Side-chain swaps in a minibinder against 8-oxo-dGTP diphosphatase

The binder covered a patch of β-sheet on 8-oxo-dGTP diphosphatase from Pseudomonadota, where leucines lay among charged side chains, together with the neighboring loops. Structures and binding effects alike came from a predictive model's assessment of the interface, and none was measured.

Target sequence: MAVPETSLLVAVGVIQDSAGRVLVALRSERQHQGGLWEFPGGKVEKGETVREALCRELYEELGIKVEAAVPFKLLDYRYVDRRVLLDVWRVTRFTGEPTARESQPLEWRAVTDLNPDEFPAANRPIISALRSEELLDGQEGETVGLASGRDLTDTE

Starting binder, a helical protein of 88 residues: MKLKKILAEELYEEVEKRKGENPYGYRALRILIAQFLIEAQDAPDDKVEQAAEVIRQNIDNIFKSKNPEEAERRAQAALDQIRAILAQ

Structure prediction before any mutation:
């Protein structure tokens, strides 16, 4: 495979309500992989930390203020033209009511209702981790979520 | 291939060999290398070399972190040095 041309660092948020449902957003049909659901987040920009990017993106997209978040997964993907490191955080406390500030549909979805086929391949390990957390005792899934950020990411 | 990409791959390989030593240090170092690539865009090669050397010199210290907060603080200090080098 060709050496990646560009490297990206992406902050991704897992946001759960009191019932344990996860907030997901529908990608625009005009974007790459449009028509699929995704976890909210965005690229880390020059001059900001991952936490700063997470807070900024979640405010811009959803109108929420992140008060606390902890690392959940770190995923490393190598594509033909780029390498993408997804730094996935669990948002443990926020204020405000999520709204579709960028006009993408939002849905609160039970972990058991997260169908991997409705998400980009890169997001599927996040779904797997959430499901494993529920099977092993979702209330204590923070320990599982701090396991290796490495994933089998040989999908160019 | 640009120098920053070559150096980043070398650093990733070095950090990967030590993955099992400390999950907090491992995570912090993986992110620090990615941030180096973001910060070093369009930087001259001599500055890129200096910035990568900051990471290399901090690998041991970051792997010795006793908790996630310490790993993050140490990685941030290295990143501040990188930014100072690249701003020169």
């Amino acid at each position: 495979m060709a050496v990646p041309e560009t490297s990206l660092l992406v902050a991704v948020g897992v946001i759960q309500d009191s019932a344990g449902r996860v907030l997901v957003a529908l990608r625009s049909e005009r974007q790459h992989q449009g028509g699929l659901w995704e976890f909210p987040g965005g690229k880390v920009e020059k001059g900001e930390t991952v936490r700063e990017a997470l807070c900024r993106e979640l405010y811009e997209e959803l109108g929420i203020k992140v008060e606390a978040a902890v690392p959940f997964k770190l995923l490393d993907y190598r594509y033909v033209d780029r390498r993408v490191l997804l730094d996935v955080w669990r948002v443990t406390r926020f204020t405000g009511e999520p709204t579709a500030r960028e006009s993408q549909p939002l849905e609160w979805r039970a972990v058991t209702d997260l169908n991997p086929d409705e998400f980009p391949a890169a997001n599927r390990p996040i779904i797997s981790a959430l499901r494993s957390e529920e099977l092993l005792d979702g209330q204590e899934g923070e320990t599982v979520g701090l396991a290796s950020g490495r994933d089998l990411t040989d999908t160019e | 291939m640009k120098l920053k990409k070559i150096l980043a791959e070398e650093l990733y390989e070095e950090v990967e060999k030590r993955k099992g030593e400390n999950p907090y240090g491992y995570r912090a170092l993986r992110i620090l290398i990615a941030q180096f690539l973001i910060e070093a865009q369009d930087a001259p090669d001599d500055k890129v070399e200096q910035a990568a050397e900051v990471i290399r010199q901090n690998i041991d210290n970051i792997f010795k972190s006793k908790n996630p907060e310490e790993a993050e603080r140490r990685a941030q200090a290295a990143l501040d040095q990188i930014r100072a080098i690249l701003a020169q």

Each variant was made from, and compared with, the best design up to that point, called the parent. All swaps were in the binder.

Variant 1. Ala34→Trp enlarged a helix 2 residue that rested on target Leu9. The swap was computed to be unfavorable, and the parent stayed. The tryptophan reached target Ser7, Leu8, Leu9, Arg83, Val84 and Leu85. Despite the wider contact, its ring was probably too bulky for the helix to sit comfortably on the sheet.

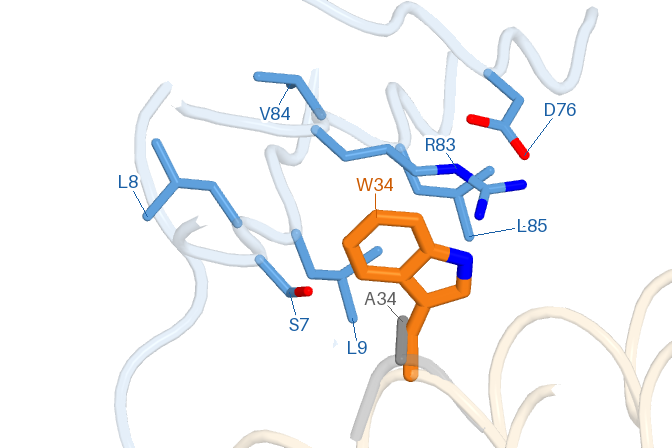
Ala34→Trp, with the old side chain in gray, the new one in orange and target residues, including Leu9, Arg83 and Leu85, in blue. Only one of the repeated predictions is pictured each time, with dashes for its possible hydrogen bonds; the text counts only contacts that most of the models share.

Variant 2. Arg27→Met replaced a helix 2 arginine that lay against target Pro71 and formed a salt bridge with target Asp87. Predicted binding was far weaker, and the swap was dropped. The binder could no longer be placed reliably, so no new contacts could be assigned. Losing the charge that paired with Asp87 was a likely cause.

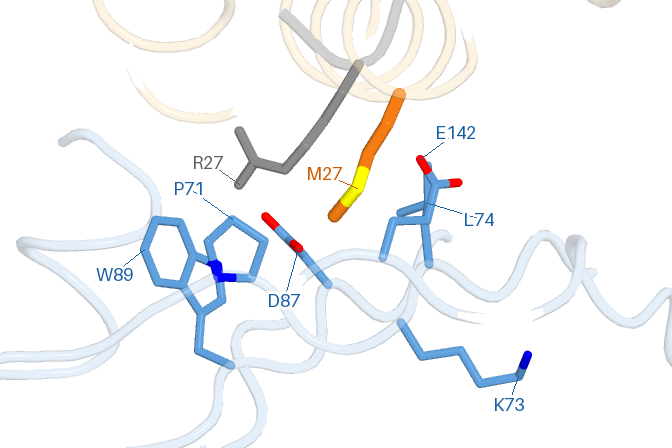
Arg27→Met with target Pro71, Leu74, Asp87 and Trp89.

Variant 3. Pro68→His changed a helix 4 residue that had no consistent contact with the target. The modelled interface improved greatly, and this variant became the parent. His68 settled against target Pro71, plausibly giving helix 4 an extra foothold. Removing a proline may also have steadied the helix.

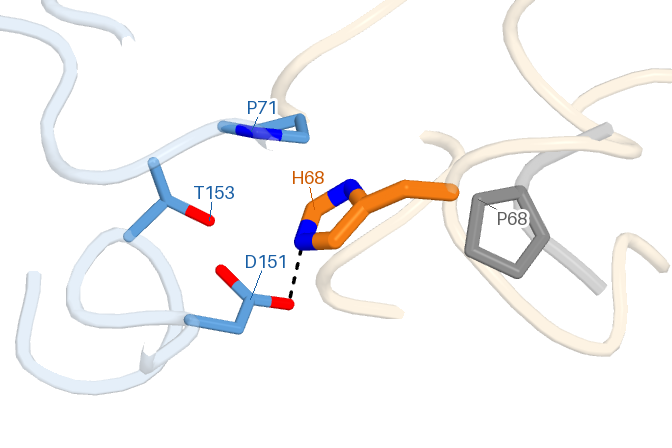
Pro68→His with target Pro71, Asp151 and Thr153.

Variant 4. Ile38→Val shortened a helix 2 side chain that touched target Leu9 and Lys46. This was predicted to diminish binding and was not kept. Valine still met Lys46 but no longer reached Leu9, suggesting that it underfilled the space between strand and loop.

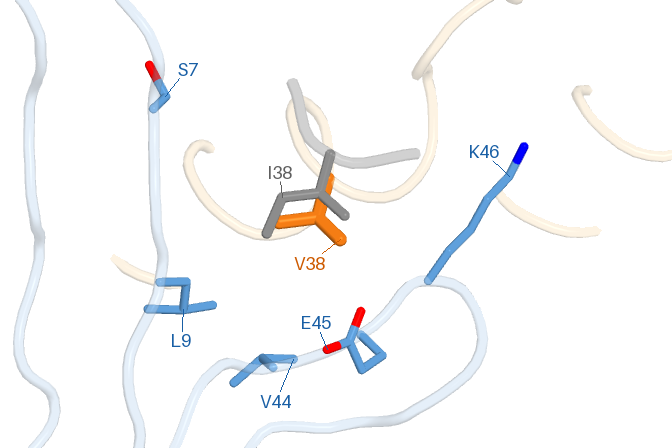
Ile38→Val with target Leu9, Val44 and Lys46.

Variant 5. Ile38→Met put an unbranched chain at the same site between target Leu9 and Lys46. The modelled interface deteriorated sharply, so isoleucine remained. Methionine touched target Leu9, Val44 and Glu45 but left Lys46. Binder Ala34 also came away from Leu9, and binder Glu39 from Lys46. The longer chain apparently disturbed its neighbors' packing.

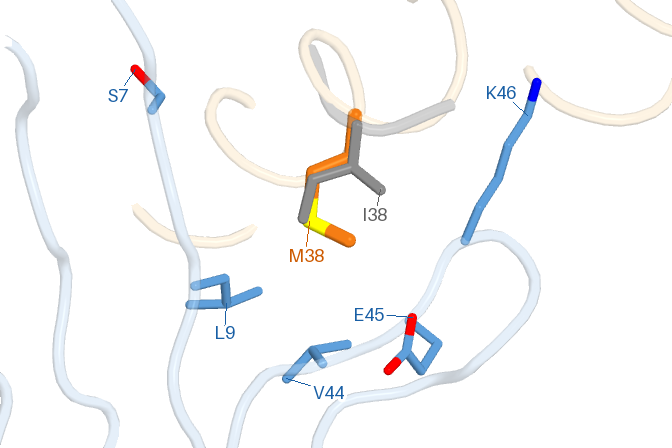
Ile38→Met with target Leu9, Val44, Glu45 and Lys46.

Variant 6. Tyr12→His/Arg30→Met/Ile31→Val altered helices 1 and 2. Tyr12 had leaned on target Arg83, and Ile31 on target Leu74 and Asp87. Arg30 had touched Leu74 and formed salt bridges with target Asp76 and Glu156. The combination was predicted to boost binding and became the parent. His12 lay against target Arg83 and hydrogen-bonded to it, Met30 kept Leu74, and Val31 kept Asp87. Elsewhere, binder Glu16 came near the like-charged target Asp76, and binder Glu39 lost its packing against target Lys46. An uncharged residue at 30 and a smaller one at 31 may have suited the leucine-rich sheet, but neither swap was tested alone.

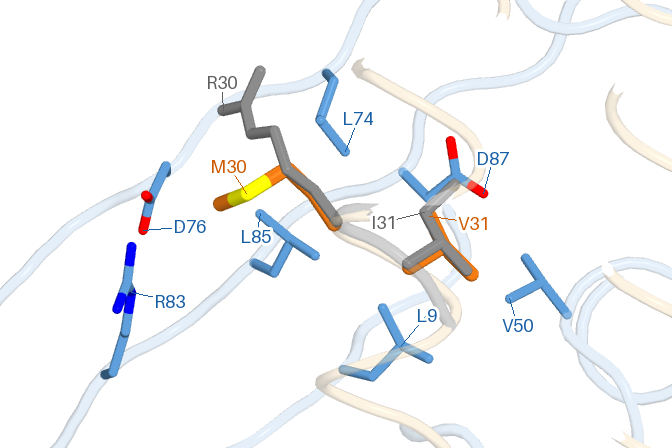
Arg30→Met/Ile31→Val with target Leu9, Leu74, Asp76, Leu85 and Asp87.

Variant 7. Glu9→Ile/Lys19→Ser/Glu39→Gln removed three charges. Glu9 had grazed target Arg83, Lys19 had no lasting partner, and Glu39 had hydrogen-bonded to the backbone of target Gly47. The set was computed to be strongly unfavorable and was discarded. Ile9 met target Pro4, Ser19 stayed unengaged, and Gln39 bonded to the backbone of target Glu48. Binder Glu16 gained a salt bridge to target Arg83, and binder Gln35 engaged target Val50. However, binder His12 lost target Arg83, and the binder's own Arg83 left Gly47. The binder seemed to have shifted, though no single swap could be blamed.

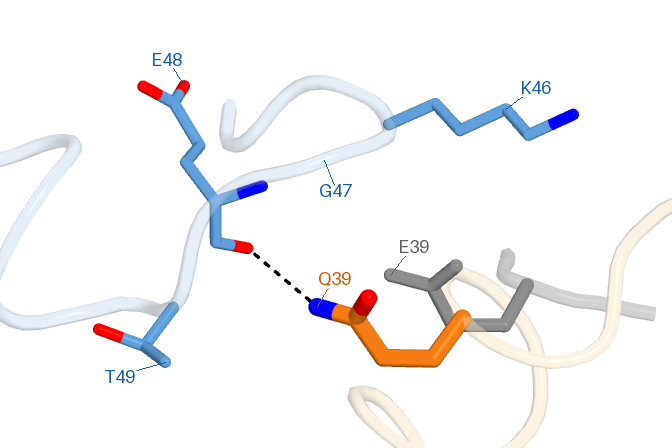
Glu39→Gln with the target loop from Lys46 to Thr49.

Variant 8. Lys5→His/Tyr26→Phe/Glu39→Lys changed residues that, respectively, touched target Val3, brushed target Leu74 and bonded to the backbone of target Gly47. Predicted binding was much weaker, and the parent stood. His5 met target Glu5 and bonded to its backbone, Phe26 had no stable contact, and Lys39 bonded to the backbone of target Lys46 and Glu48. Binder Glu72 gained target Trp89, but binder Val31 lost target Asp87 and binder Arg83 lost Gly47. As in variant 7, replacing Glu39 may have unsettled the hold on this loop, although the accompanying swaps left that uncertain.

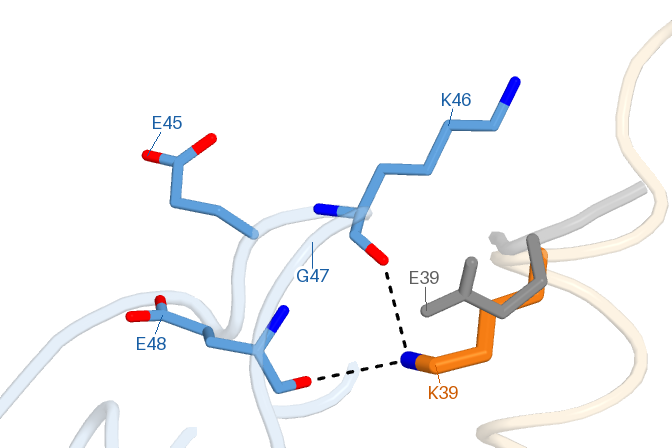
Glu39→Lys with the target loop from Glu45 to Glu48.

Variant 9. Arg83→His replaced the binder's helix 4 arginine, which rested on target Gly47. Predicted binding was essentially unchanged, and the parent was retained. His83 made no persistent contact, while binder Lys5 gained a hydrogen bond to the backbone of target Glu5 and binder Glu39 met target Lys46. Either the arginine contributed little or these gains offset its loss.

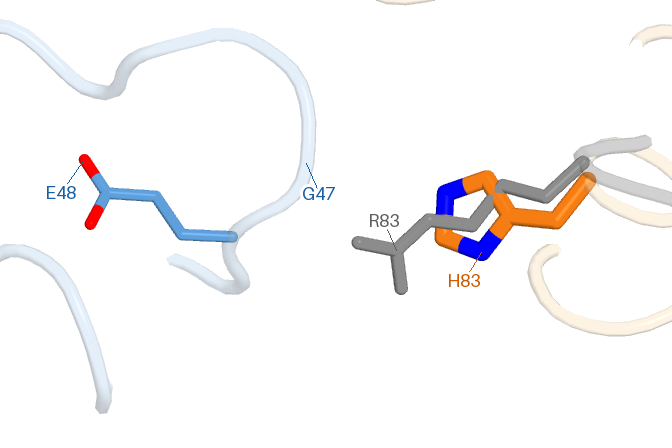
Binder Arg83→His with target Gly47 and Glu48.

Variant 10. His12→Tyr put the starting residue back in place of a histidine that touched and hydrogen-bonded to target Arg83. The swap was computed to be favorable and was carried forward. Tyr12 lay against that arginine without the hydrogen bond, binder Glu16 formed a salt bridge with it, and binder Val31 reached target Leu9. The larger ring probably supported the arginine better. This also suggested that the gain in variant 6 had come from helix 2.

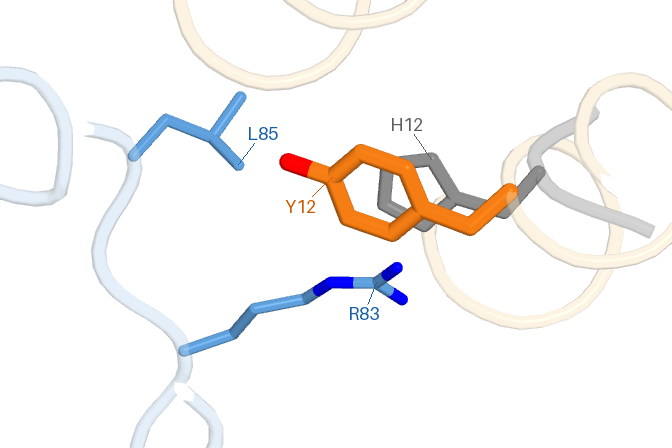
His12→Tyr with target Arg83 and Leu85.

Variant 11. Tyr12→Ile/Val31→Ile/Phe63→Ile replaced the ring on target Arg83, the valine on target Leu9 and Asp87, and a helix 3 residue with no regular target contact. The modelled interface deteriorated severely, and none was kept. Ile12 still touched Arg83, Ile31 traded Leu9 for target Leu74, and Ile63 remained unengaged. Binder Glu16, Arg27 and Met30 lost their respective contacts with target Arg83, Trp89 and Leu85. The missing ring, crowding at 31 or altered packing within the binder could each have contributed.

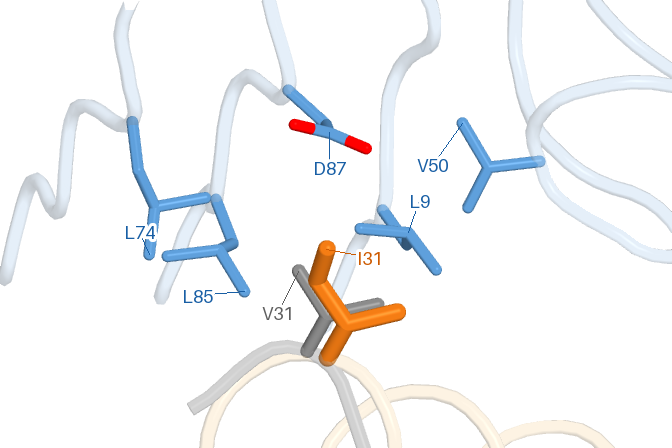
Val31→Ile with target Leu9, Leu74, Leu85 and Asp87.

Variant 12. Val31→Phe placed an aromatic ring where valine met target Leu9 and Asp87. It was predicted to diminish binding greatly, and valine stayed. No dependable arrangement of the complex emerged. The space beneath helix 2 was most likely too tight for phenylalanine.

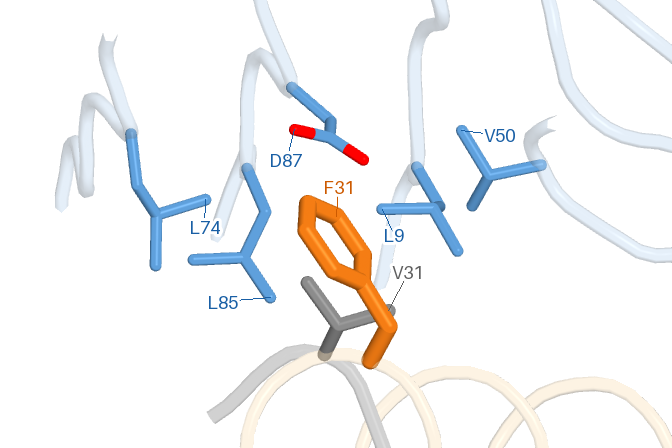
Val31→Phe with target Leu9, Val50, Leu74 and Asp87.

Variant 13. Gln41→Ser shortened a loop residue that only skimmed target Thr6 and Lys46. The swap was computed to be about neutral and was not adopted. Ser41 rested against Lys46, but this peripheral contact seemed to matter little.

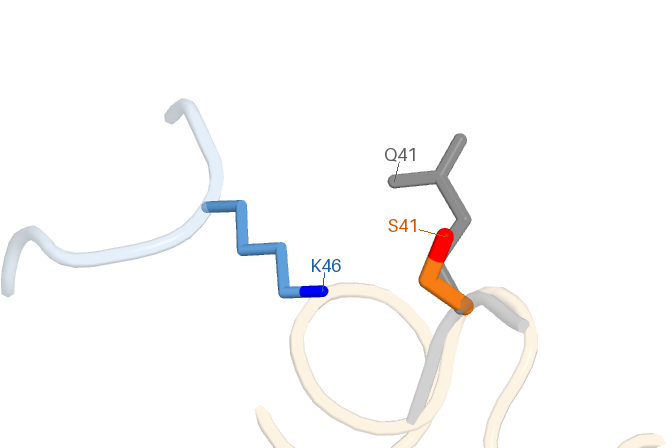
Gln41→Ser beside target Lys46, with the old binder overlaid on the new pose.

Variant 14. Tyr12→Ile/Val31→Ile/Glu72→Gln again changed the residues on target Arg83, Leu9 and Asp87, and neutralized a helix 4 glutamate that lay against target Arg51 in a salt bridge. Predicted binding was far weaker, leaving the parent in place. Ile12 kept Arg83, Ile31 touched target Leu74 and Asp87, and Gln72 merely grazed target Pro71 and Trp89. Binder Arg27 lost Trp89, and binder Met30 lost target Leu74 and Leu85. The resemblance to variant 11 pointed to the shared isoleucines, though the broken salt bridge may have added to the cost.

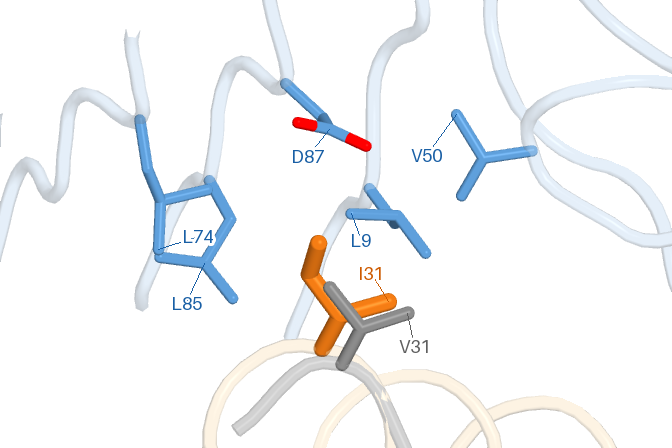
Val31→Ile with target Leu9, Val50, Leu74, Leu85 and Asp87.

Variant 15. Tyr12→Phe/Glu16→Lys/Gln41→Glu altered helix 1 and a loop. Tyr12 had rested on target Arg83, Glu16 had paired with target Arg78 and Arg83 while lying near target Asp76, and Gln41 had brushed target Thr6 and Lys46. The modelled interface held about level, and the parent stayed. Phe12 touched target Arg83 and Leu85, Lys16 paired with Asp76 but sat near Arg83, and Glu41 found no steady partner. Binder Met1 and Lys5 gained contacts with target Val3 and Glu5, respectively. The charge reversal probably exchanged one mix of attraction and repulsion for another.

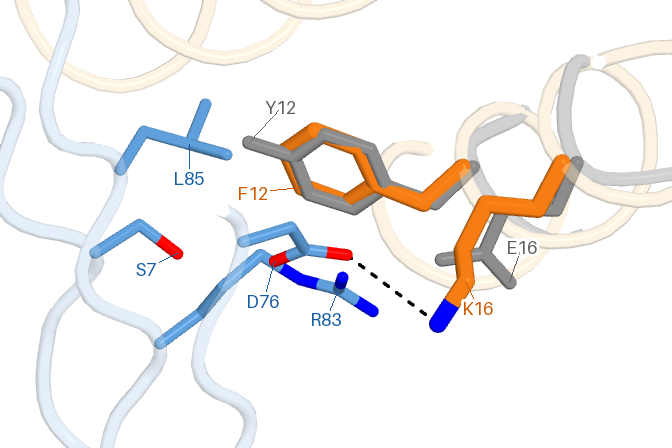
Tyr12→Phe/Glu16→Lys near target Asp76, Arg83 and Leu85, with the old binder overlaid on the new pose.

The best design was variant 10, whose predicted binding was far stronger than the start's and whose interface was modelled with confidence. It differed from the start by Arg30→Met/Ile31→Val/Pro68→His.

Final sequence: MKLKKILAEELYEEVEKRKGENPYGYRALMVLIAQFLIEAQDAPDDKVEQAAEVIRQNIDNIFKSKNHEEAERRAQAALDQIRAILAQ

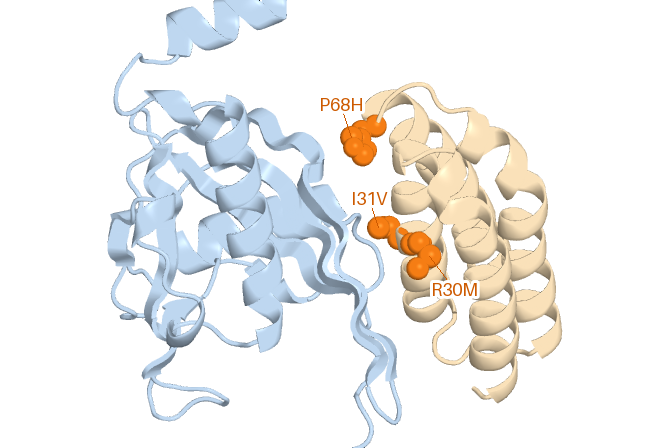
The final complex, with the target in pale blue, the binder in pale orange and the side chains that differ from the start as orange spheres.

Against this target, the predictions favored a helix 2 fitted closely to the sheet. Binder Arg27 supplied a positive charge for target Asp87, small side chains at 31 and 34 lay on target Leu9, and Met30, tested only in combination, covered target Leu74 and Leu85. At 38, which finally touched target Val44 and Lys46, isoleucine was preferred to valine or methionine.

On the flanks, the predictions favored histidine at 68 against target Pro71 and tyrosine, or perhaps phenylalanine, at 12 against target Arg83. Binder Glu39 at the target Gly47 backbone and binder Glu72 at target Arg51 looked worth keeping, on the evidence of combined swaps only. Binder positions 41 and 83, and possibly 16, tolerated the changes tried. The predictions argued against large aromatics at 31 or 34, removing the charge at 27, and pairing isoleucines at 12 and 31.